# Side-chain chemistry at the interface of a minibinder and ZapA

The starting design was a 92-residue, three-helix minibinder set against a long helix of the bacterial cell division protein ZapA. All structures and binding outcomes described here are computational estimates, and none has been measured.

Target sequence: MSEGPRQTVEISLMGQTYVVSCAPGEEEELAQAARYLDQAMNGIQSRGRTISIDKVAMMAGLNITHELIREMAARKALEERLARLSEQLEQGLEHRNRNNSA

Starting binder sequence: SPSLLSFFSAEEFEAMARFMDDARATGIAVADDDDRPQLRFLSGLARRMIEITEQALDDADEEGTPPEVVRAAERFLEALQRFEETLTELLS

The binder's second helix laid Phe41, Leu42, Leu45, Met49 and Ile52 along a largely hydrophobic face between ZapA's Asp54 and Leu68, supported by the other helices. At one end, the binder's N-terminal loop covered ZapA's Lys55, Met58 and Met59. At the other, its Asp32, Asp34 and Asp35 faced ZapA's Arg75 and Lys76.

Each round made one or more swaps in the parent, the best binder so far. Only swaps from rounds predicted to improve binding were carried forward.

## The helical face and its charged rim

Round 1 swapped aspartate 35 to isoleucine. The aspartate had rested on ZapA's Met72 and formed salt bridges with its Arg75 and Lys76. With this swap, the complex was predicted to form less readily. No reliable pose emerged, but a hydrocarbon side chain probably made a poor partner for these basic residues.

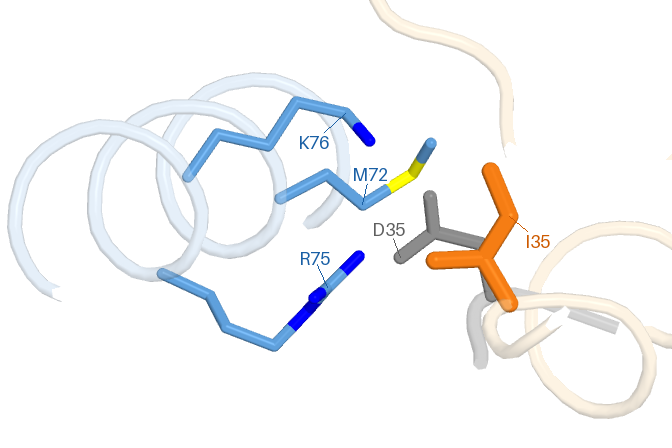
Aspartate 35 to isoleucine, overlaid on the parent's pose, with the old side chain gray, the new one orange and ZapA's Met72, Arg75 and Lys76 blue. In every panel, a dashed line is a polar contact in that particular model; the text follows the consensus of the predictions, so the two can differ.

Round 2 changed isoleucine 52 to tyrosine, at a position touching ZapA's Asp54 and Met58. The variant showed essentially unchanged predicted binding. Tyrosine kept only the Asp54 contact, suggesting that this end of the face could accommodate a ring without profiting from it.

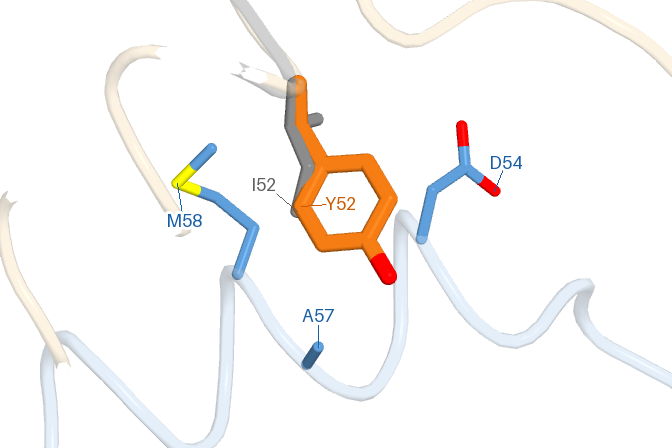
Isoleucine 52 to tyrosine, with ZapA's Asp54, Ala57 and Met58.

Round 3 swapped methionine 49 to serine, where the methionine had lain across ZapA's Met58, Gly61 and Leu62. In the model, this left the design worse at binding. Its placement was uncertain, but short, polar serine presumably could not fill the hollow over Gly61, which has no side chain.

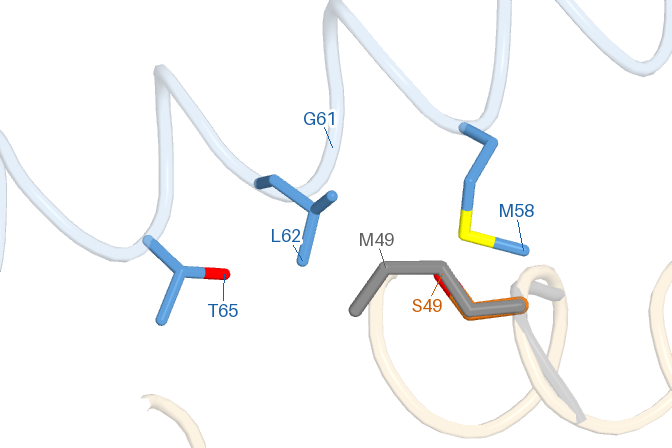
Methionine 49 to serine in the parent's pose, with ZapA's Met58, Gly61 and Leu62.

Round 4 changed aspartate 34 to serine. The aspartate had paired with ZapA's Arg75 while lying near its like-charged Glu79. The complex was expected to form about as readily as before. Serine hydrogen-bonded to Arg75, and relief from repulsion may have offset the lost salt bridge.

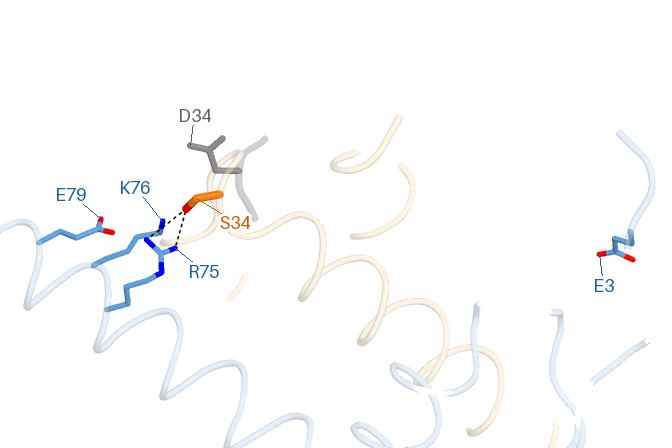
Aspartate 34 to serine, with ZapA's Arg75, Lys76 and Glu79.

Round 5 combined aspartate 34 to methionine, proline 37 to asparagine and leucine 45 to asparagine. The aspartate had bridged to ZapA's Arg75, the proline had no stable partner, and the leucine had covered ZapA's Gly61 and Ile64. This variant showed reduced predicted binding and could not be placed reliably. A polar amide on the hydrophobic face was a plausible cause, though no swap was isolated.

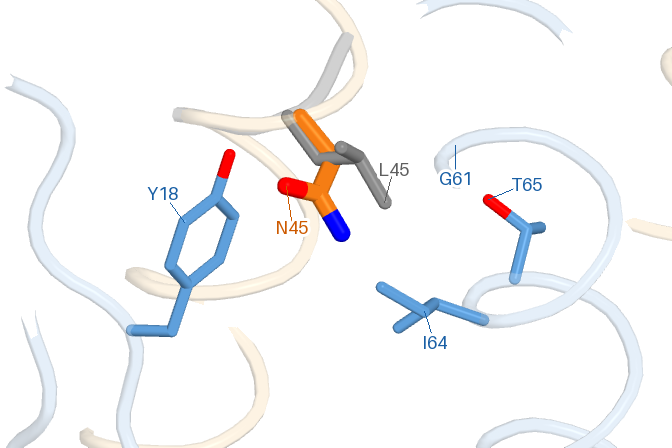
Leucine 45 to asparagine in the parent's pose, with ZapA's Gly61, Ile64 and Thr65.

Round 6 swapped methionine 20 to leucine in the first helix, where the methionine had only grazed ZapA's Leu62 and Thr65. The modelled design appeared worse at binding. No dependable pose was obtained, and such slight original contacts did not explain the loss.

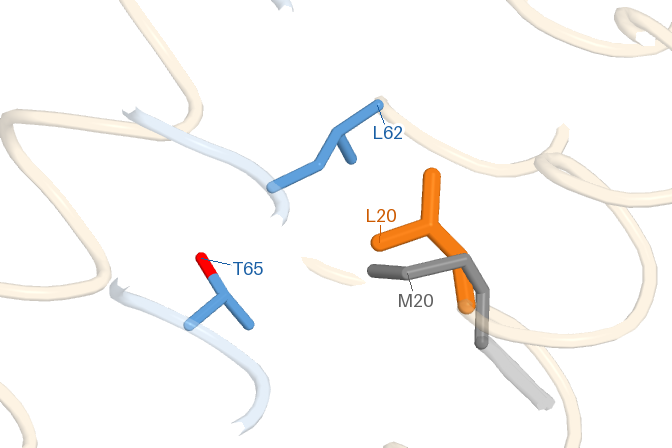
Methionine 20 to leucine, with ZapA's Leu62 and Thr65.

Round 7 changed aspartate 34 to isoleucine, again replacing a partner of ZapA's Arg75. The complex was predicted to form less readily, and its geometry was unresolved. Since serine had been tolerated, the position seemed to need polarity more than charge.

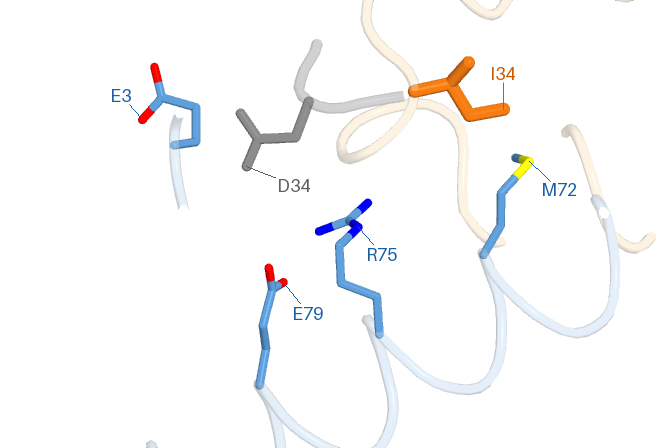
Aspartate 34 to isoleucine in the parent's pose, with ZapA's Met72, Arg75 and Glu79.

Round 8 swapped threonine 53 to tryptophan, at a site in light contact with ZapA's Met58. The variant showed weaker computed binding. No trustworthy pose was available, but the indole may have been too bulky for this part of the second helix.

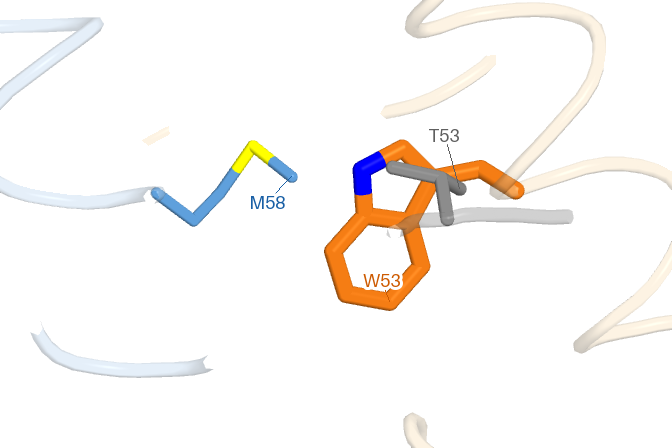
Threonine 53 to tryptophan, with ZapA's Met58.

Round 9 changed leucine 45 to phenylalanine, replacing the side chain over ZapA's Gly61 and Ile64. In the model, the design bound less well and lacked a well-defined pose. Together with the less clear-cut asparagine result, this suggested a site suited to leucine in both shape and hydrophobicity.

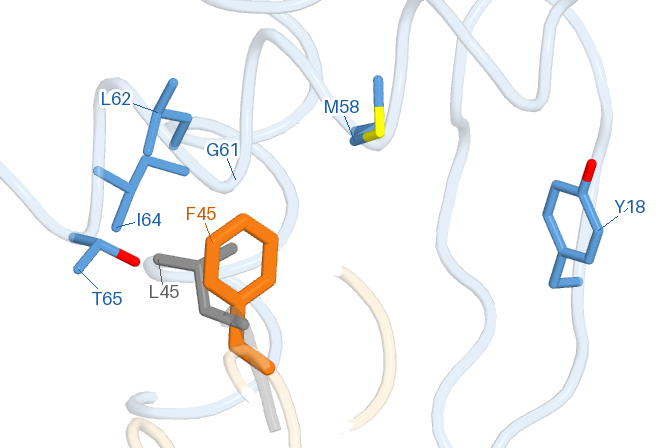
Leucine 45 to phenylalanine, with ZapA's Tyr18, Gly61 and Ile64.

## The second helix and the flanking contacts

Round 10 swapped arginine 48 to isoleucine. The arginine had merely brushed ZapA's Asp54. The complex was predicted to form far more readily, and the variant became the parent. The pose shifted, with the isoleucine nestled among ZapA's Ile11, Leu30, Ala33 and Ala34. A branched hydrocarbon could probably be buried in this nonpolar pocket, whereas burying a charged arginine would be costly. The binder's N-terminal loop also gained contacts around ZapA's Ser52 to Lys55, while its Asp35 lost the salt bridge to ZapA's Lys76.

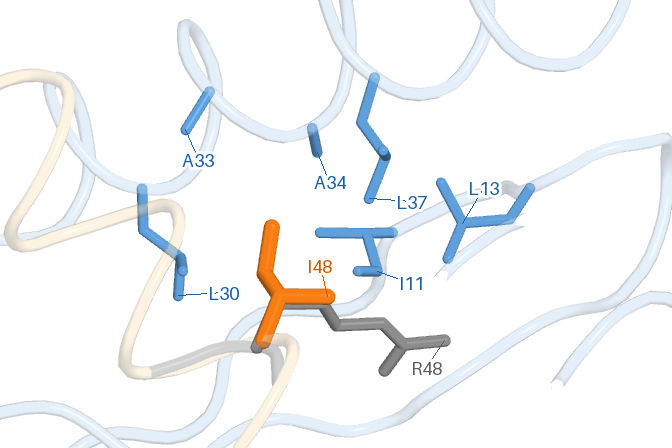
Arginine 48 to isoleucine in the variant's pose, with ZapA's Ile11, Leu30, Ala33 and Ala34.

Round 11 changed valine 30 to threonine. In the new parent, the valine had leaned on ZapA's Met72, Ala73 and Lys76. The variant showed little change in predicted binding. Threonine only skimmed Lys76, but gains elsewhere, including the restored salt bridge from the binder's Asp35, may have compensated.

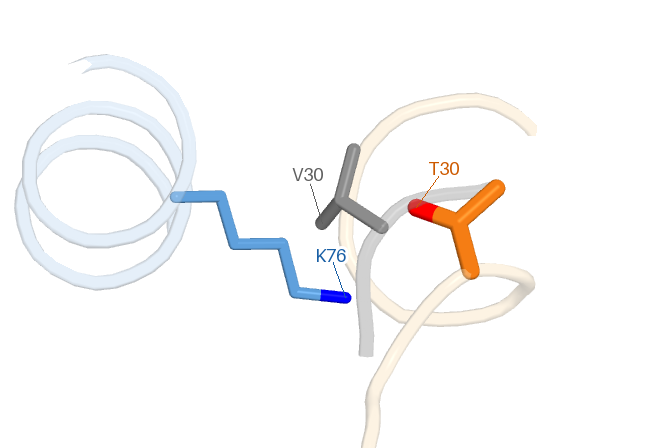
Valine 30 to threonine, with ZapA's Lys76.

Round 12 swapped glycine 27 to serine, just within reach of ZapA's Ile69. The modelled design appeared no better or worse at binding. Serine made glancing contact with ZapA's Ile69 and Met72, probably burying too little surface to matter.

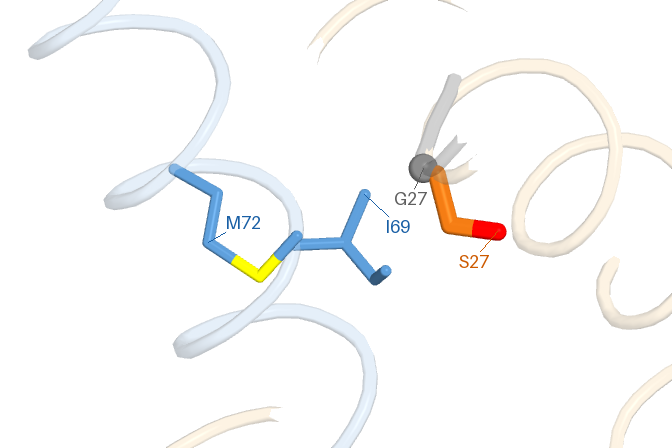
Glycine 27 to serine, with ZapA's Ile69 and Met72.

Round 13 changed phenylalanine 7 to serine in the N-terminal loop, where it had lain against ZapA's Ser52 and Lys55. The complex was expected to form more readily, and the swap was kept. Serine stayed against Lys55 and added a backbone hydrogen bond to it, while the binder's Arg47 gained hydrogen bonds to ZapA's Ser21. A smaller residue may have let the loop settle against this polar surface.

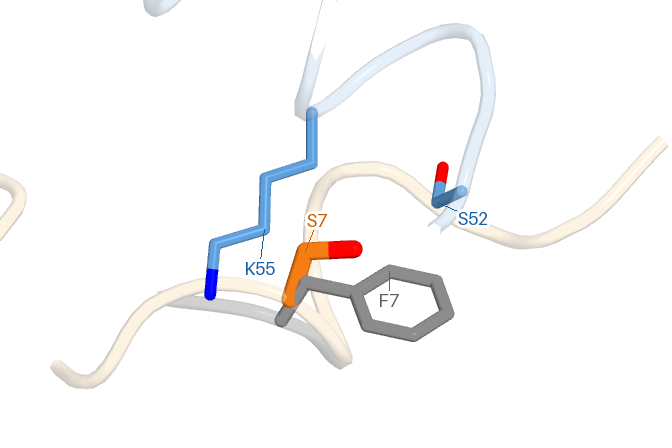
Phenylalanine 7 to serine, with ZapA's Ser52 and Lys55.

Round 14 combined phenylalanine 19 to tyrosine, aspartate 35 to asparagine and phenylalanine 83 to tyrosine. On ZapA, the first had touched Leu62, Thr65 and His66, the second Met72 and Arg75, and the third Thr65 and Ile69. The variant showed about the same predicted binding. The binder's Tyr19 hydrogen-bonded to the backbone of ZapA's His66, its Asn35 kept ZapA's Met72 without the salt bridge, and its Tyr83 made only faint contact. Gains and losses may have cancelled, and position 35 perhaps tolerated a neutral residue that remained polar.

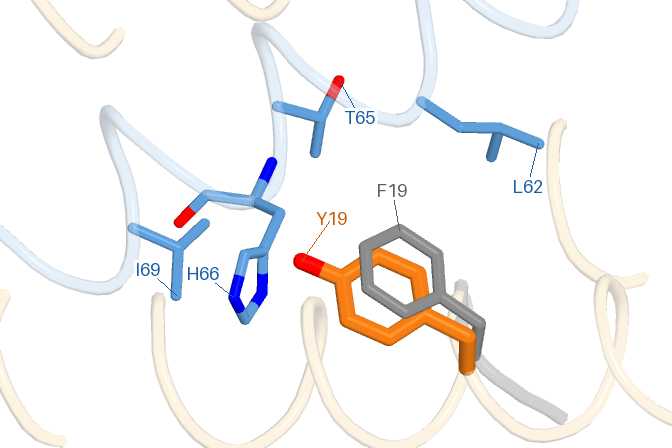
Phenylalanine 19 to tyrosine, with ZapA's Leu62, Thr65 and His66.

## The strand edge and the margins

Round 15 combined serine 43 to arginine, glutamate 51 to alanine and aspartate 59 to arginine. Only the glutamate had made steady contact, with Val19 and Val20 on a ZapA strand. In the model, the design appeared better at binding, and all three swaps passed into the parent. The binder's Arg43 formed salt bridges with ZapA's Glu26 and Glu29, its Ala51 stayed on ZapA's Val20, and its Arg59 just reached ZapA's Asp54. The binder's Gln55 also hydrogen-bonded to the strand's backbone. Better charge complementarity was a likely contributor, but the swaps were not tested separately.

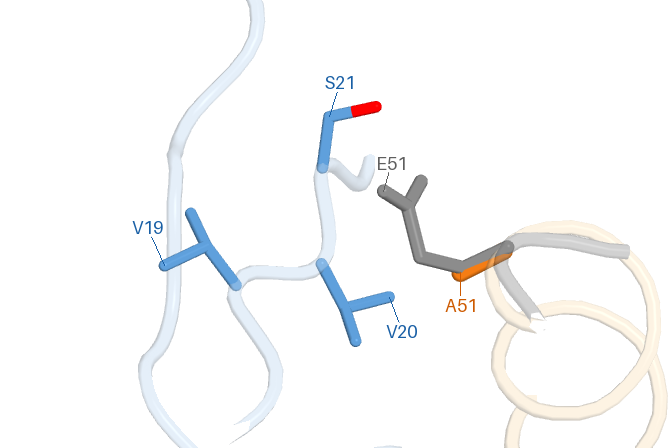
Glutamate 51 to alanine, with ZapA's Val19, Val20 and Ser21.

Round 16 swapped leucine 4 to proline, where the leucine had met ZapA's Asp54 and Met58. The complex was predicted to form about as readily. Proline kept only Asp54, and the binder's Pro2 lost a backbone hydrogen bond to ZapA's Ser52, suggesting that the tip of the loop contributed little.

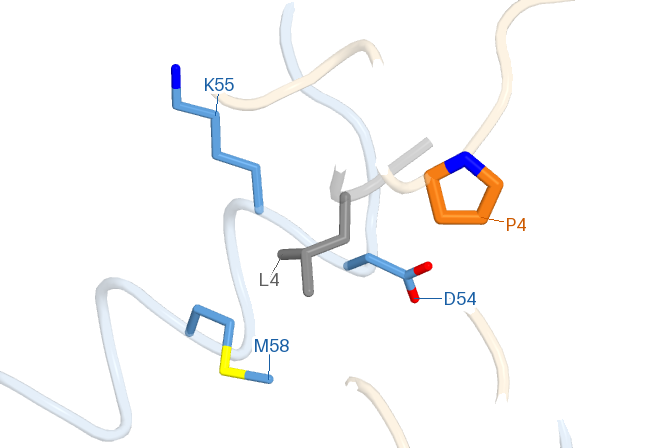
Leucine 4 to proline, with ZapA's Asp54, Lys55 and Met58.

Round 17 combined serine 7 to aspartate, arginine 43 to lysine and phenylalanine 83 to alanine. On ZapA, the serine had engaged Lys55, the arginine Glu26 and Glu29, and the phenylalanine Thr65 and Ile69. The variant showed essentially unchanged computed binding. Aspartate retained Lys55 and added hydrogen bonds to ZapA's Ser52, lysine bridged only to Glu26, and alanine had no stable partner. The new bonds may have balanced the losses.

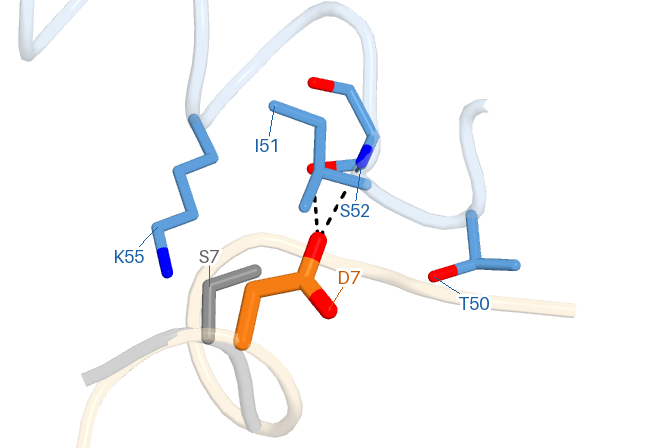
Serine 7 to aspartate, with ZapA's Ser52 and Lys55.

Round 18 changed threonine 26 to glutamate, at a binder position resting on ZapA's Ile69. In the model, the design bound neither better nor worse. Glutamate preserved that contact, presumably through the hydrocarbon portion of its side chain.

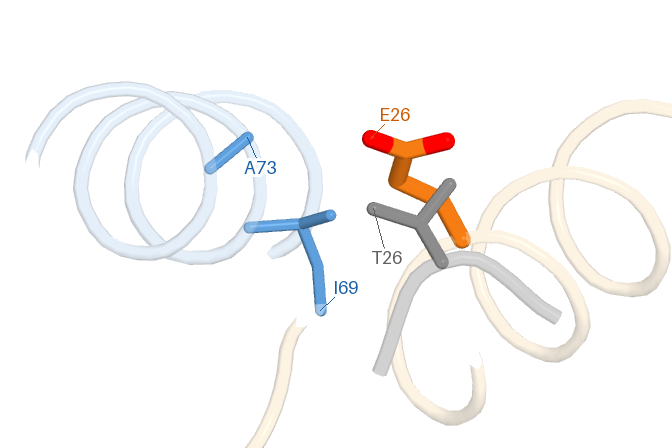
Threonine 26 to glutamate, with ZapA's Ile69 and Ala73.

Round 19 combined proline 2 to asparagine, threonine 26 to isoleucine and arginine 47 to tyrosine. On ZapA, the proline had engaged Ser52, the threonine Ile69, and the arginine Ser21, Cys22 and Leu30, close to the like-charged Arg6. The complex was expected to form about as readily as the parent's. Asparagine lost the Ser52 hydrogen bond, isoleucine kept Ile69, and tyrosine lay on Cys22 while hydrogen-bonding to ZapA's Glu26. The swaps seemed to trade interactions of similar worth.

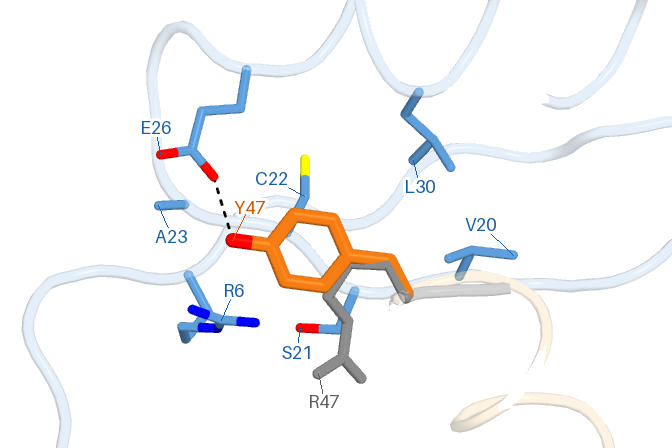
Arginine 47 to tyrosine, with ZapA's Arg6, Ser21, Cys22 and Glu26.

## The interface as a whole

The best design came from round 15 and was predicted to bind far better than the start, with a confidently modelled interface. It carried phenylalanine 7 to serine, serine 43 to arginine, arginine 48 to isoleucine, glutamate 51 to alanine and aspartate 59 to arginine.

Final binder sequence: SPSLLSSFSAEEFEAMARFMDDARATGIAVADDDDRPQLRFLRGLARIMIAITEQALDRADEEGTPPEVVRAAERFLEALQRFEETLTELLS

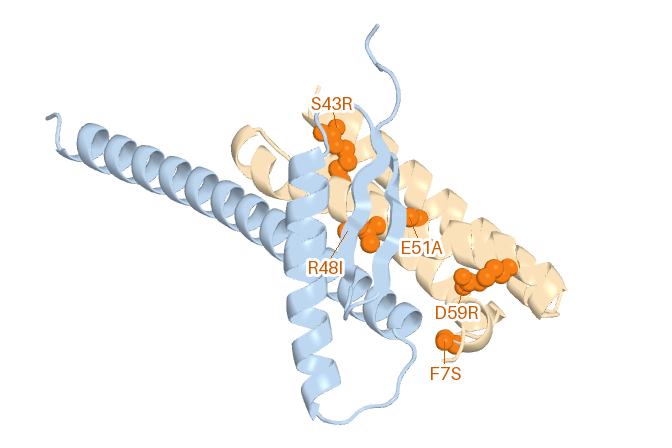
The final complex, with ZapA pale blue, the binder pale orange and side chains that differ from the start as orange spheres.

The predictions favored an interface carried by nonpolar side chains on the binder's second helix: isoleucine at 48 in the pocket around ZapA's Ile11 and Leu30, with leucine at 45 and methionine at 49 over ZapA's Gly61. Around that core, they favored polar residues at binder positions 34 and 35, facing ZapA's Arg75, and a small polar residue at 7, beside ZapA's Lys55. A basic residue at binder position 43 complemented ZapA's Glu26 and Glu29, although the evidence came only from combined swaps.

The predictions argued against arginine at binder position 48, serine at 49, aromatic bulk at 45 or 53, isoleucine at 34 or 35, and leucine at 20. Binder positions 4, 26, 27, 30 and 52 tolerated the swaps tried, offering more latitude than the closely fitted core.